User: How can a nanobody grip a site that mixes greasy side chains with acidic and basic ones, spread over helices, strands and loops? The target is a type II toxin-antitoxin system RelE/ParE family toxin from Phyllobacteriaceae.

Target sequence: MKTSLSPAALADLAEILKLLATESPSAARGFRERFRNVRTLLANYPAVGRQTDDPSLRCVNPGRYPYLVFFEVVGTQVVIMRIMHGARDPRSMPATPS

Starting nanobody: QVQLQESGGGLVQAGGSLRLSCAASGRTFLIVAMGWFRKAPGKEREFVAAINLSYGTTYYADSVKGRFAFSRDNAKNTVYLQMNSLKPEDTAVYYCVATEGAIETLRSASGVNYWGQGTQVTVSS

In silico complex, binder last:
């Protein structure tokens, strides 16, 4: 499967990288590499992670970083919808069920 | 579908302060950033301020920098704009706005995905 990012996920990624680079350039590089690995994982195994309270929306924690990657399967591709900071239950994130 | 509800407008003397609030409801998962535009009589709508809801980056129009302070309440999807040292030229209808794209798109009205109903702010001399 192919992976793509929604406009919101692109904005999230940009903000995360900017924030990490301000704290540590190596942290930003490490997150880029980890995120690339997540895209590969989702391309090969779109059923990974846990279902959120939105039936079409799943999330995965790539590890090492406190970010959750939210995604949907749309036709023949995986769309990364948001990338959010937090170890919180997806129900407590800003997303609502509908 | 996201609904935005403003409050906090009113009449204030020049040099005074007001605090605007905007609550987002509906499918707020889609919203990357929220902010404010204003429309004064005889002028086009202009960008005032914006904040990224996840990461806290803020932007201000040059005309309000140092006078307006933006904040938010993550638990309630509510953002606040503290407006200090108000001038008669700040008189306008203030609209809460939100975007599903990058916060930079809120610098133009065309980048706004959702508009509130507006709240009147009047600054008397």
């Amino acid at each position: 499967m192919k992976t793509s990012l929604s406009p919101a996920a692109l904005a999230d990624l940009a903000e995360i990288l900017k924030l990490l680079a301000t704290e540590s350039p190596s942290a930003a590089r490490g997150f880029r590499e980890r995120f690339r690995n997540v895209r590969t994982l989702l391309a090969n195994y779109p059923a990974v992670g846990r279902q959120t309270d939105d039936p079409s929306l799943r999330c995965v924690n790539p590890g090492r970083y406190p970010y959750l990657v939210f995604f949907e399967v749309v036709g023949t591709q995986v769309v990364i919808m948001r990338i959010m900071h937090g170890a919180r239950d997806p129900r407590s994130m800003p997303a609502t069920p509908s | 579908q996201v609904q935005l509800q403003e409050s906090g407008g009113g009449l204030v003397q020049a040099g005074g302060s007001l605090r605007l609030s905007c609550a987002a409801s509906g499918r707020t998962f889609l919203i990357v950033a929220m902010g404010w535009f204003r429309k004064a009589p005889g002028k086009e709508r202009e960008f005032v301020a914006a904040i990224n809801l996840s990461y806290g980056t803020t932007y201000y129009a040059d005309s309000v920098k140092g006078r307006f302070a933006f904040s938010r309440d993550n638990a309630k999807n509510t953002v606040y704009l503290q407006m200090n040292s108000l001038k008669p030229e700040d008189t306008a209808v203030y609209y809460c706005v939100a975007t599903e794209g990058a916060i930079e798109t809120l610098r133009s009205a065309s980048g706004v995905n959702y508009w509130g109903q507006g709240t009147q702010v009047t600054v008397s001399s």

Expert: It needs to cover nonpolar surface while giving buried polar groups a partner. All structures and outcomes here come from computed predictions, not measurements. Numbering runs sequentially along each chain, without an antibody scheme. Each replacement is made in the binder's best design so far and compared with it.

User: What does A109P do? This CDR3 alanine has no lasting contact with the target.

Expert: The ranking is about the same, so alanine stays. Proline finds no steady partner either, although binder V32 gains contact with target A11.

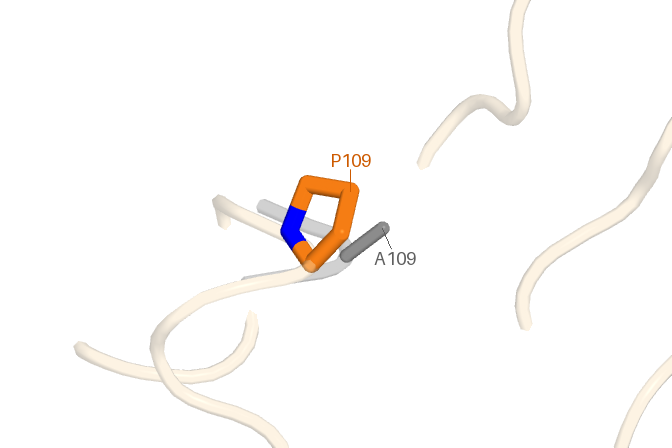
A109P has no target residue near enough to draw; close-ups show the old side chain in gray, the new in orange and target residues in blue. Here and below, any dashes link polar atoms that lie close in one sampled model; some don't hold up in repeat predictions, and the text doesn't count them.

User: In CDR1, the backbone of I31 hydrogen-bonds to target R82. What about I31Y?

Expert: This variant ranks worse and is dropped. The backbone bond survives and binder V32 reaches target A11, but binder Y55 loses target D12. The bulky ring may disturb neighboring loops without adding contacts of its own.

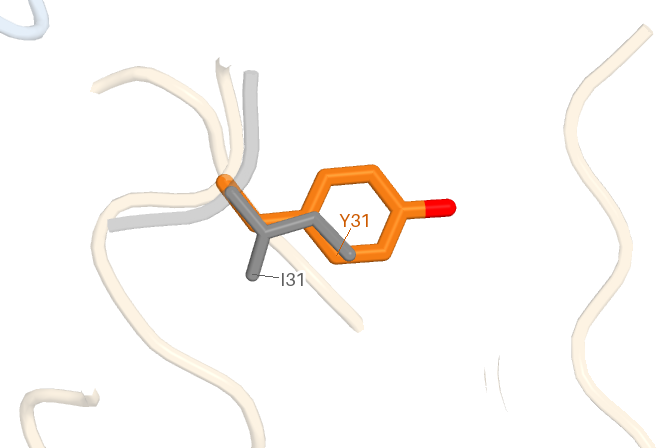
I31Y, with no target residue close enough to show.

User: T57 in CDR2 hydrogen-bonds to target E15. How does T57S fare?

Expert: It comes out level, and threonine remains. Serine makes the same bond, suggesting that threonine's methyl group contributes little.

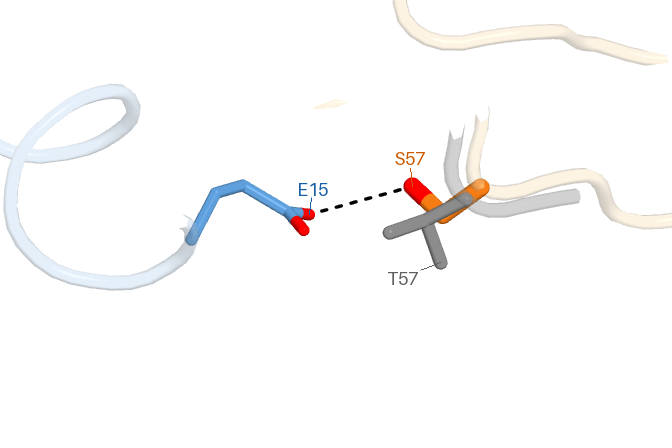
T57S beside target E15.

User: And T57D, at that same contact with target E15?

Expert: Again the ranking hardly moves, and it is not adopted. Aspartate puts a negative charge near E15, the pose shifts, and binder Y55 loses target D12, I16 and Y67. These contacts don't explain the unchanged ranking.

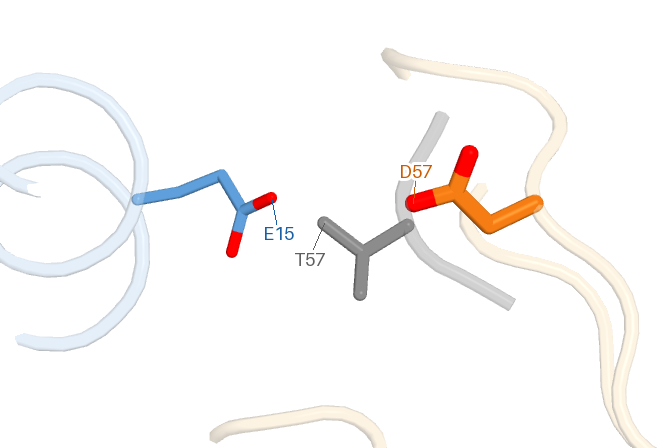
T57D with target E15.

User: T28 in CDR1 only grazes target T96. What happens with T28V?

Expert: The variant ties, so T28 stays. Valine merely brushes target R91, while binder S54 gains a hydrogen bond to target D89. The position seems peripheral.

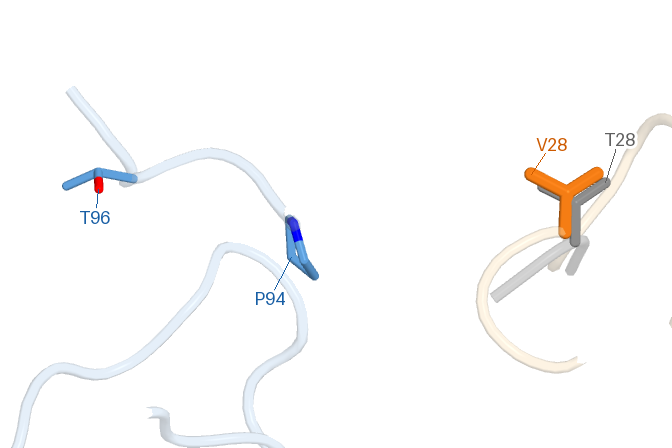
T28V near target P94 and T96.

User: F29 in CDR1 lies against target L57, F70, M81, R82 and M84, and its backbone bonds to R82. What of F29Y?

Expert: Predicted binding is weaker, so phenylalanine stays. Tyrosine keeps the backbone bond, reaches target P94 and hydrogen-bonds to target E72, but stops packing against F70, R82 and M84. The pose shifts, and binder Y55 loses target D12, I16 and Y67. Satisfying the hydroxyl probably pulls the ring from its largely nonpolar seat.

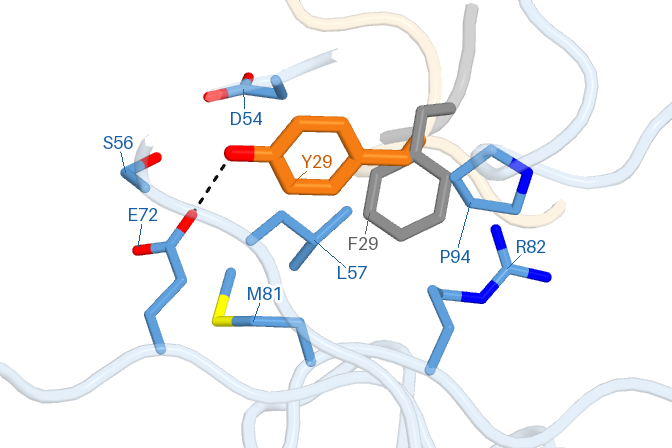
F29Y among target residues including L57, E72, M81, R82 and P94.

User: I103 in CDR3 makes only glancing contact with target E15. How about I103R?

Expert: It ranks far worse and is discarded. No reliable pose emerges, so contacts cannot explain why. A nearby acid evidently doesn't guarantee that arginine will help.

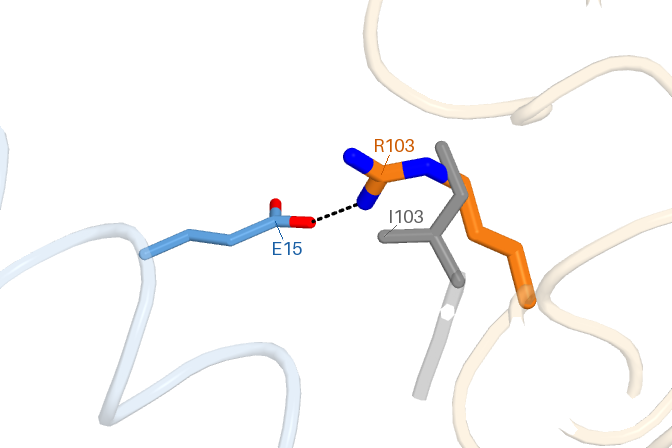
I103R near target E15.

User: S54 in CDR2 hydrogen-bonds to target R82. What does S54H do?

Expert: It comes out ahead in the prediction and becomes the best design so far. Histidine rests against target M84, H85, R88 and M93, and hydrogen-bonds to S92 and the H85 backbone. Binder Y55 also bonds to that backbone, though it loses target D12 and Y67, and binder V32 gains target A11. A polar ring likely suits this strand-to-loop junction because it can both fill space and form hydrogen bonds.

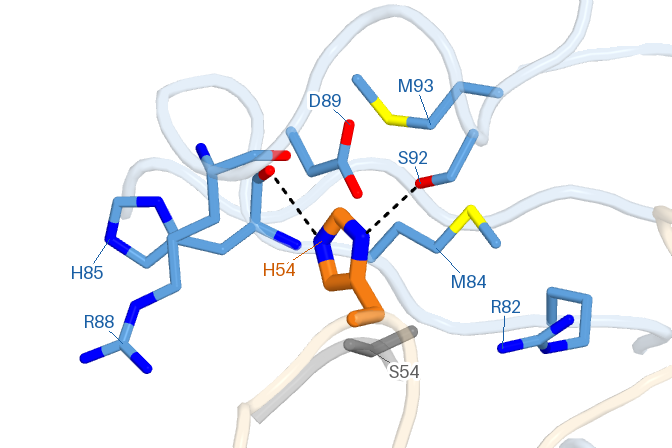
S54H with target residues including R82, M84, H85, R88, S92 and M93.

User: Its neighbor Y55 now contacts target E15, I16, L19 and R88, with hydrogen bonds to the I83 and H85 backbones and from its own backbone to R88. What about Y55L?

Expert: Predicted binding is much weaker, so tyrosine is retained. Leucine keeps only E15 and L19. Binder T57 also loses its bond to target E15, and binder E104 its salt bridge to target K18. Tyrosine's long ring and hydroxyl apparently tie the target's helix and strand together in a way leucine cannot.

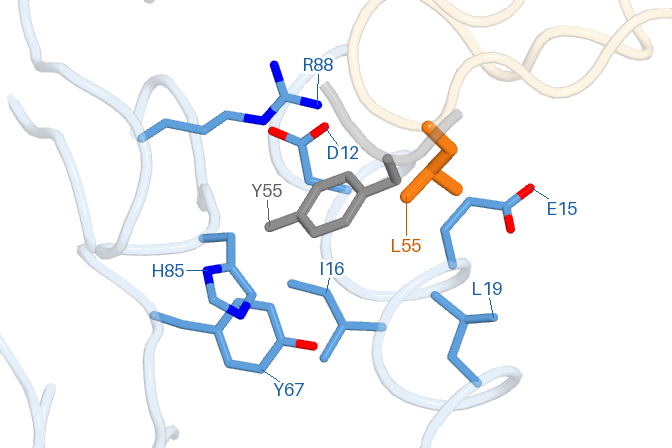
Y55L among target residues including E15, I16, L19, H85 and R88.

User: E100 in CDR3 shares a backbone-to-backbone hydrogen bond with target A8. How does E100Y compare?

Expert: It ranks about equally, and glutamate stays. The bond persists and the ring meets target P7, while binder L30 gains target M81 and binder Y55 regains target D12. The backbone probably matters more here than the side chain.

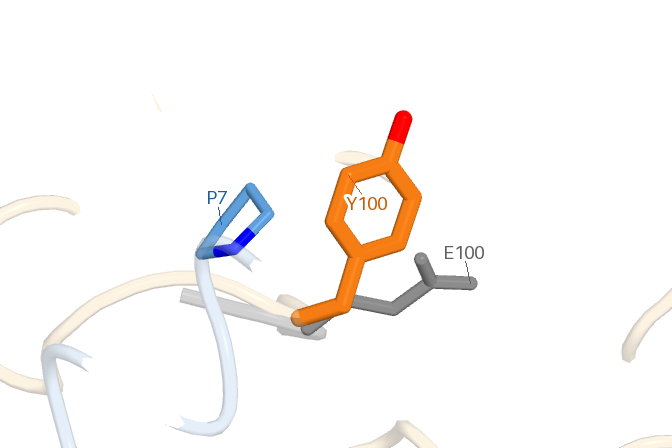
E100Y next to target P7.

User: L30 in CDR1 lightly touches target A8, M81 and R82. What about L30F?

Expert: This variant ranks better and is carried forward along with H54. Phenylalanine settles against target M81, plausibly because a broad ring fits well against methionine's flexible, sulfur-bearing chain. The gain comes despite binder R27 losing its salt bridges to target D54 and E72, and binder I31 losing its backbone bond to target R82.

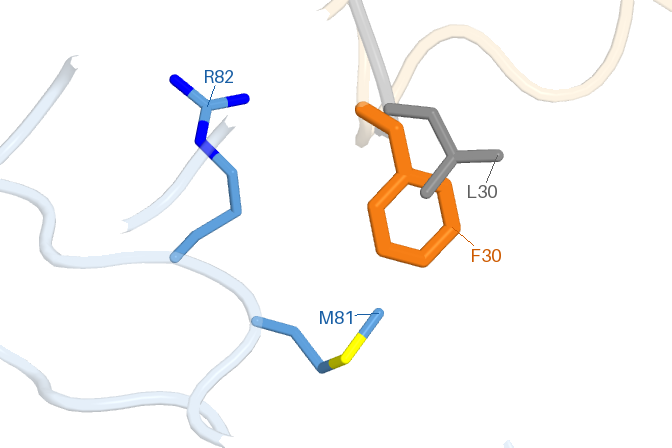
L30F with target M81 and R82.

User: T57 still hydrogen-bonds to target E15. What does T57I do?

Expert: It falls far behind in the prediction and is set aside, with no trustworthy pose. Since serine and aspartate are tolerated in the starting design, the trouble may be a larger, greasy group beside E15 more than the missing bond.

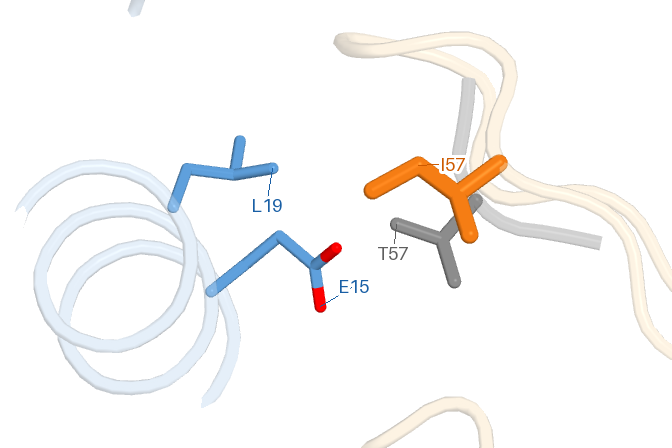
T57I laid onto the earlier design's pose, with target E15 and L19.

User: I31 now just skims target R82. And I31T?

Expert: There is no appreciable change, so isoleucine remains. Threonine skims R82 too. Taken with I31Y, this suggests the position accepts a modest side chain more readily than a large ring.

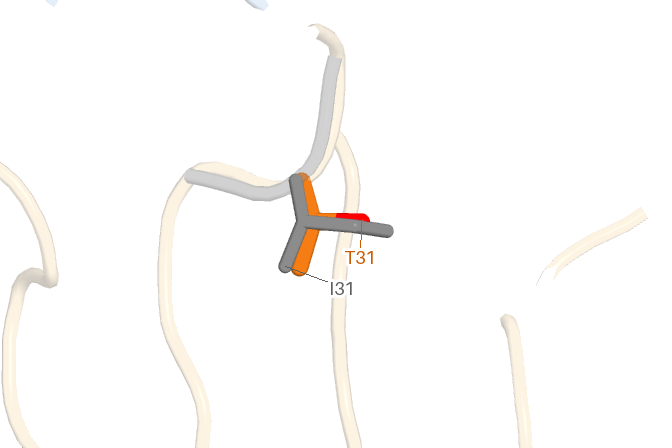
I31T, with no target residue within drawing range.

User: With H54 and F30 present, F29 sits against target L57, F70, R82, M84 and P94, still backbone-bonded to R82. How does F29Y fare here?

Expert: It ranks far worse and is rejected. Tyrosine again bonds to target E72 and gives up packing against F70, R82 and M84. Binder I31 recovers its backbone bond to target R82, but binder Y55 loses its own to target R88. The same pattern in both backgrounds suggests the hydroxyl displaces the ring.

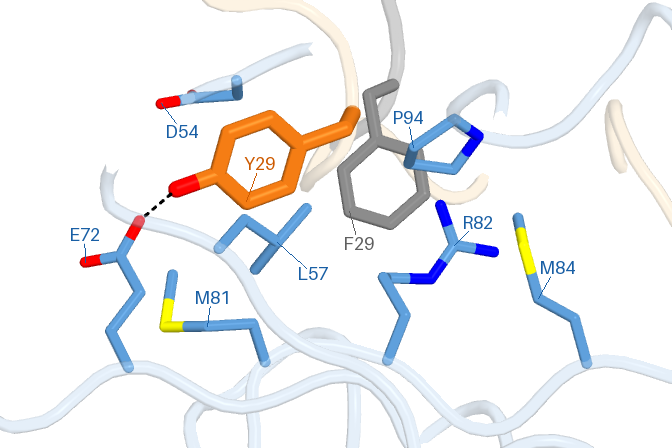
F29Y with target residues including L57, E72, M81, R82, M84 and P94.

User: Y55 currently lies along target D12, E15, I16 and L19, and still bonds to I83, H85 and R88. What about Y55N?

Expert: Predicted binding drops sharply, and tyrosine stays. The variant has no dependable pose. Asparagine can hydrogen-bond, but is probably too short to span helix and strand.

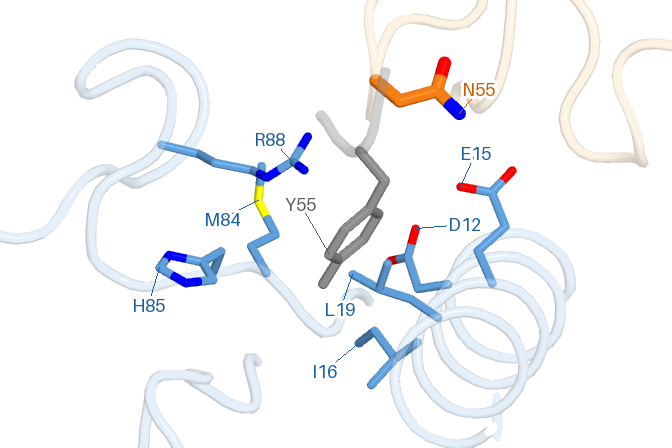
Y55N among target residues including D12, E15, I16, L19 and H85.

User: What about Y55H, against those same target partners?

Expert: It too ranks far worse and is not kept, and its placement is uncertain. Together with leucine and asparagine, this implies that greasiness, polarity or a smaller ring cannot substitute for tyrosine's combination of reach, surface and hydroxyl.

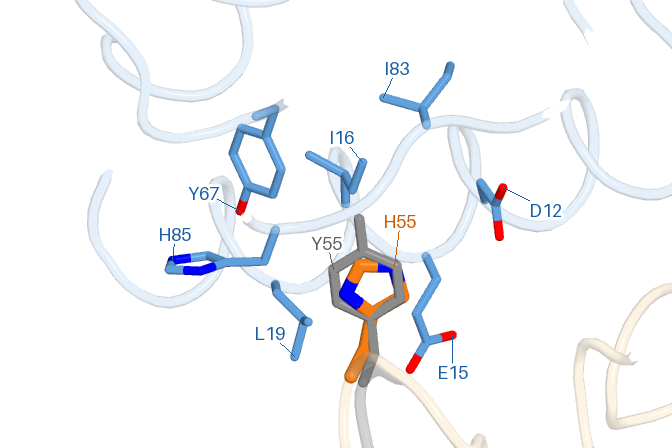
Y55H with target residues including E15, I16, L19, I83 and H85.

User: V32 in CDR1 nestles against target A8 and A11. What does V32P do?

Expert: The prediction is essentially unchanged, so valine stays. Proline covers the same alanines, and binder N52 gains contact with target E15. A compact nonpolar side chain seems sufficient.

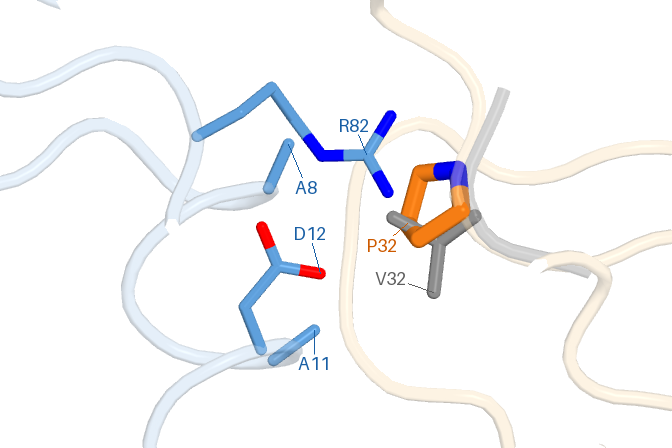
V32P near target A8, A11, D12 and R82.

User: Which design is best overall, and what does this target want?

Expert: The best carries S54H and L30F. It ranks far better than the start, though its predicted interface is only moderately confident.

Final sequence: QVQLQESGGGLVQAGGSLRLSCAASGRTFFIVAMGWFRKAPGKEREFVAAINLHYGTTYYADSVKGRFAFSRDNAKNTVYLQMNSLKPEDTAVYYCVATEGAIETLRSASGVNYWGQGTQVTVSS

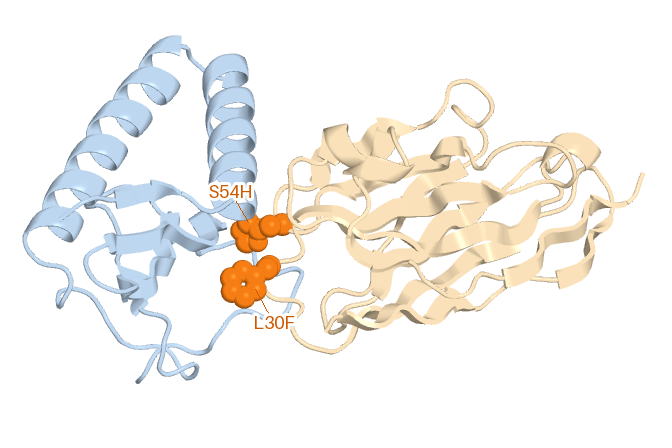
The final complex, with the target pale blue, the binder pale orange and side chains that differ from the start as orange spheres.

The predictions favor an interface built on rings in CDR1 and CDR2. Binder position 29 wants phenylalanine against target L57, F70 and M84, and position 30 does better with phenylalanine against target M81. Position 54 benefits from histidine beside target M84, H85 and R88. Position 55 needs tyrosine, lying along the target helix from D12 to L19 and bonding to the strand's backbone.

Around this core, the predictions favor a compact nonpolar residue at binder position 32 and a small polar one at 57. In CDR3, the E100 backbone bonds to target A8, and E104 pairs with target K18, a salt bridge no variant tests directly. They argue against tyrosine at 29 or 31, leucine, asparagine or histidine at 55, isoleucine at 57 and arginine at 103, and against trading well-seated nonpolar packing for an extra hydrogen bond.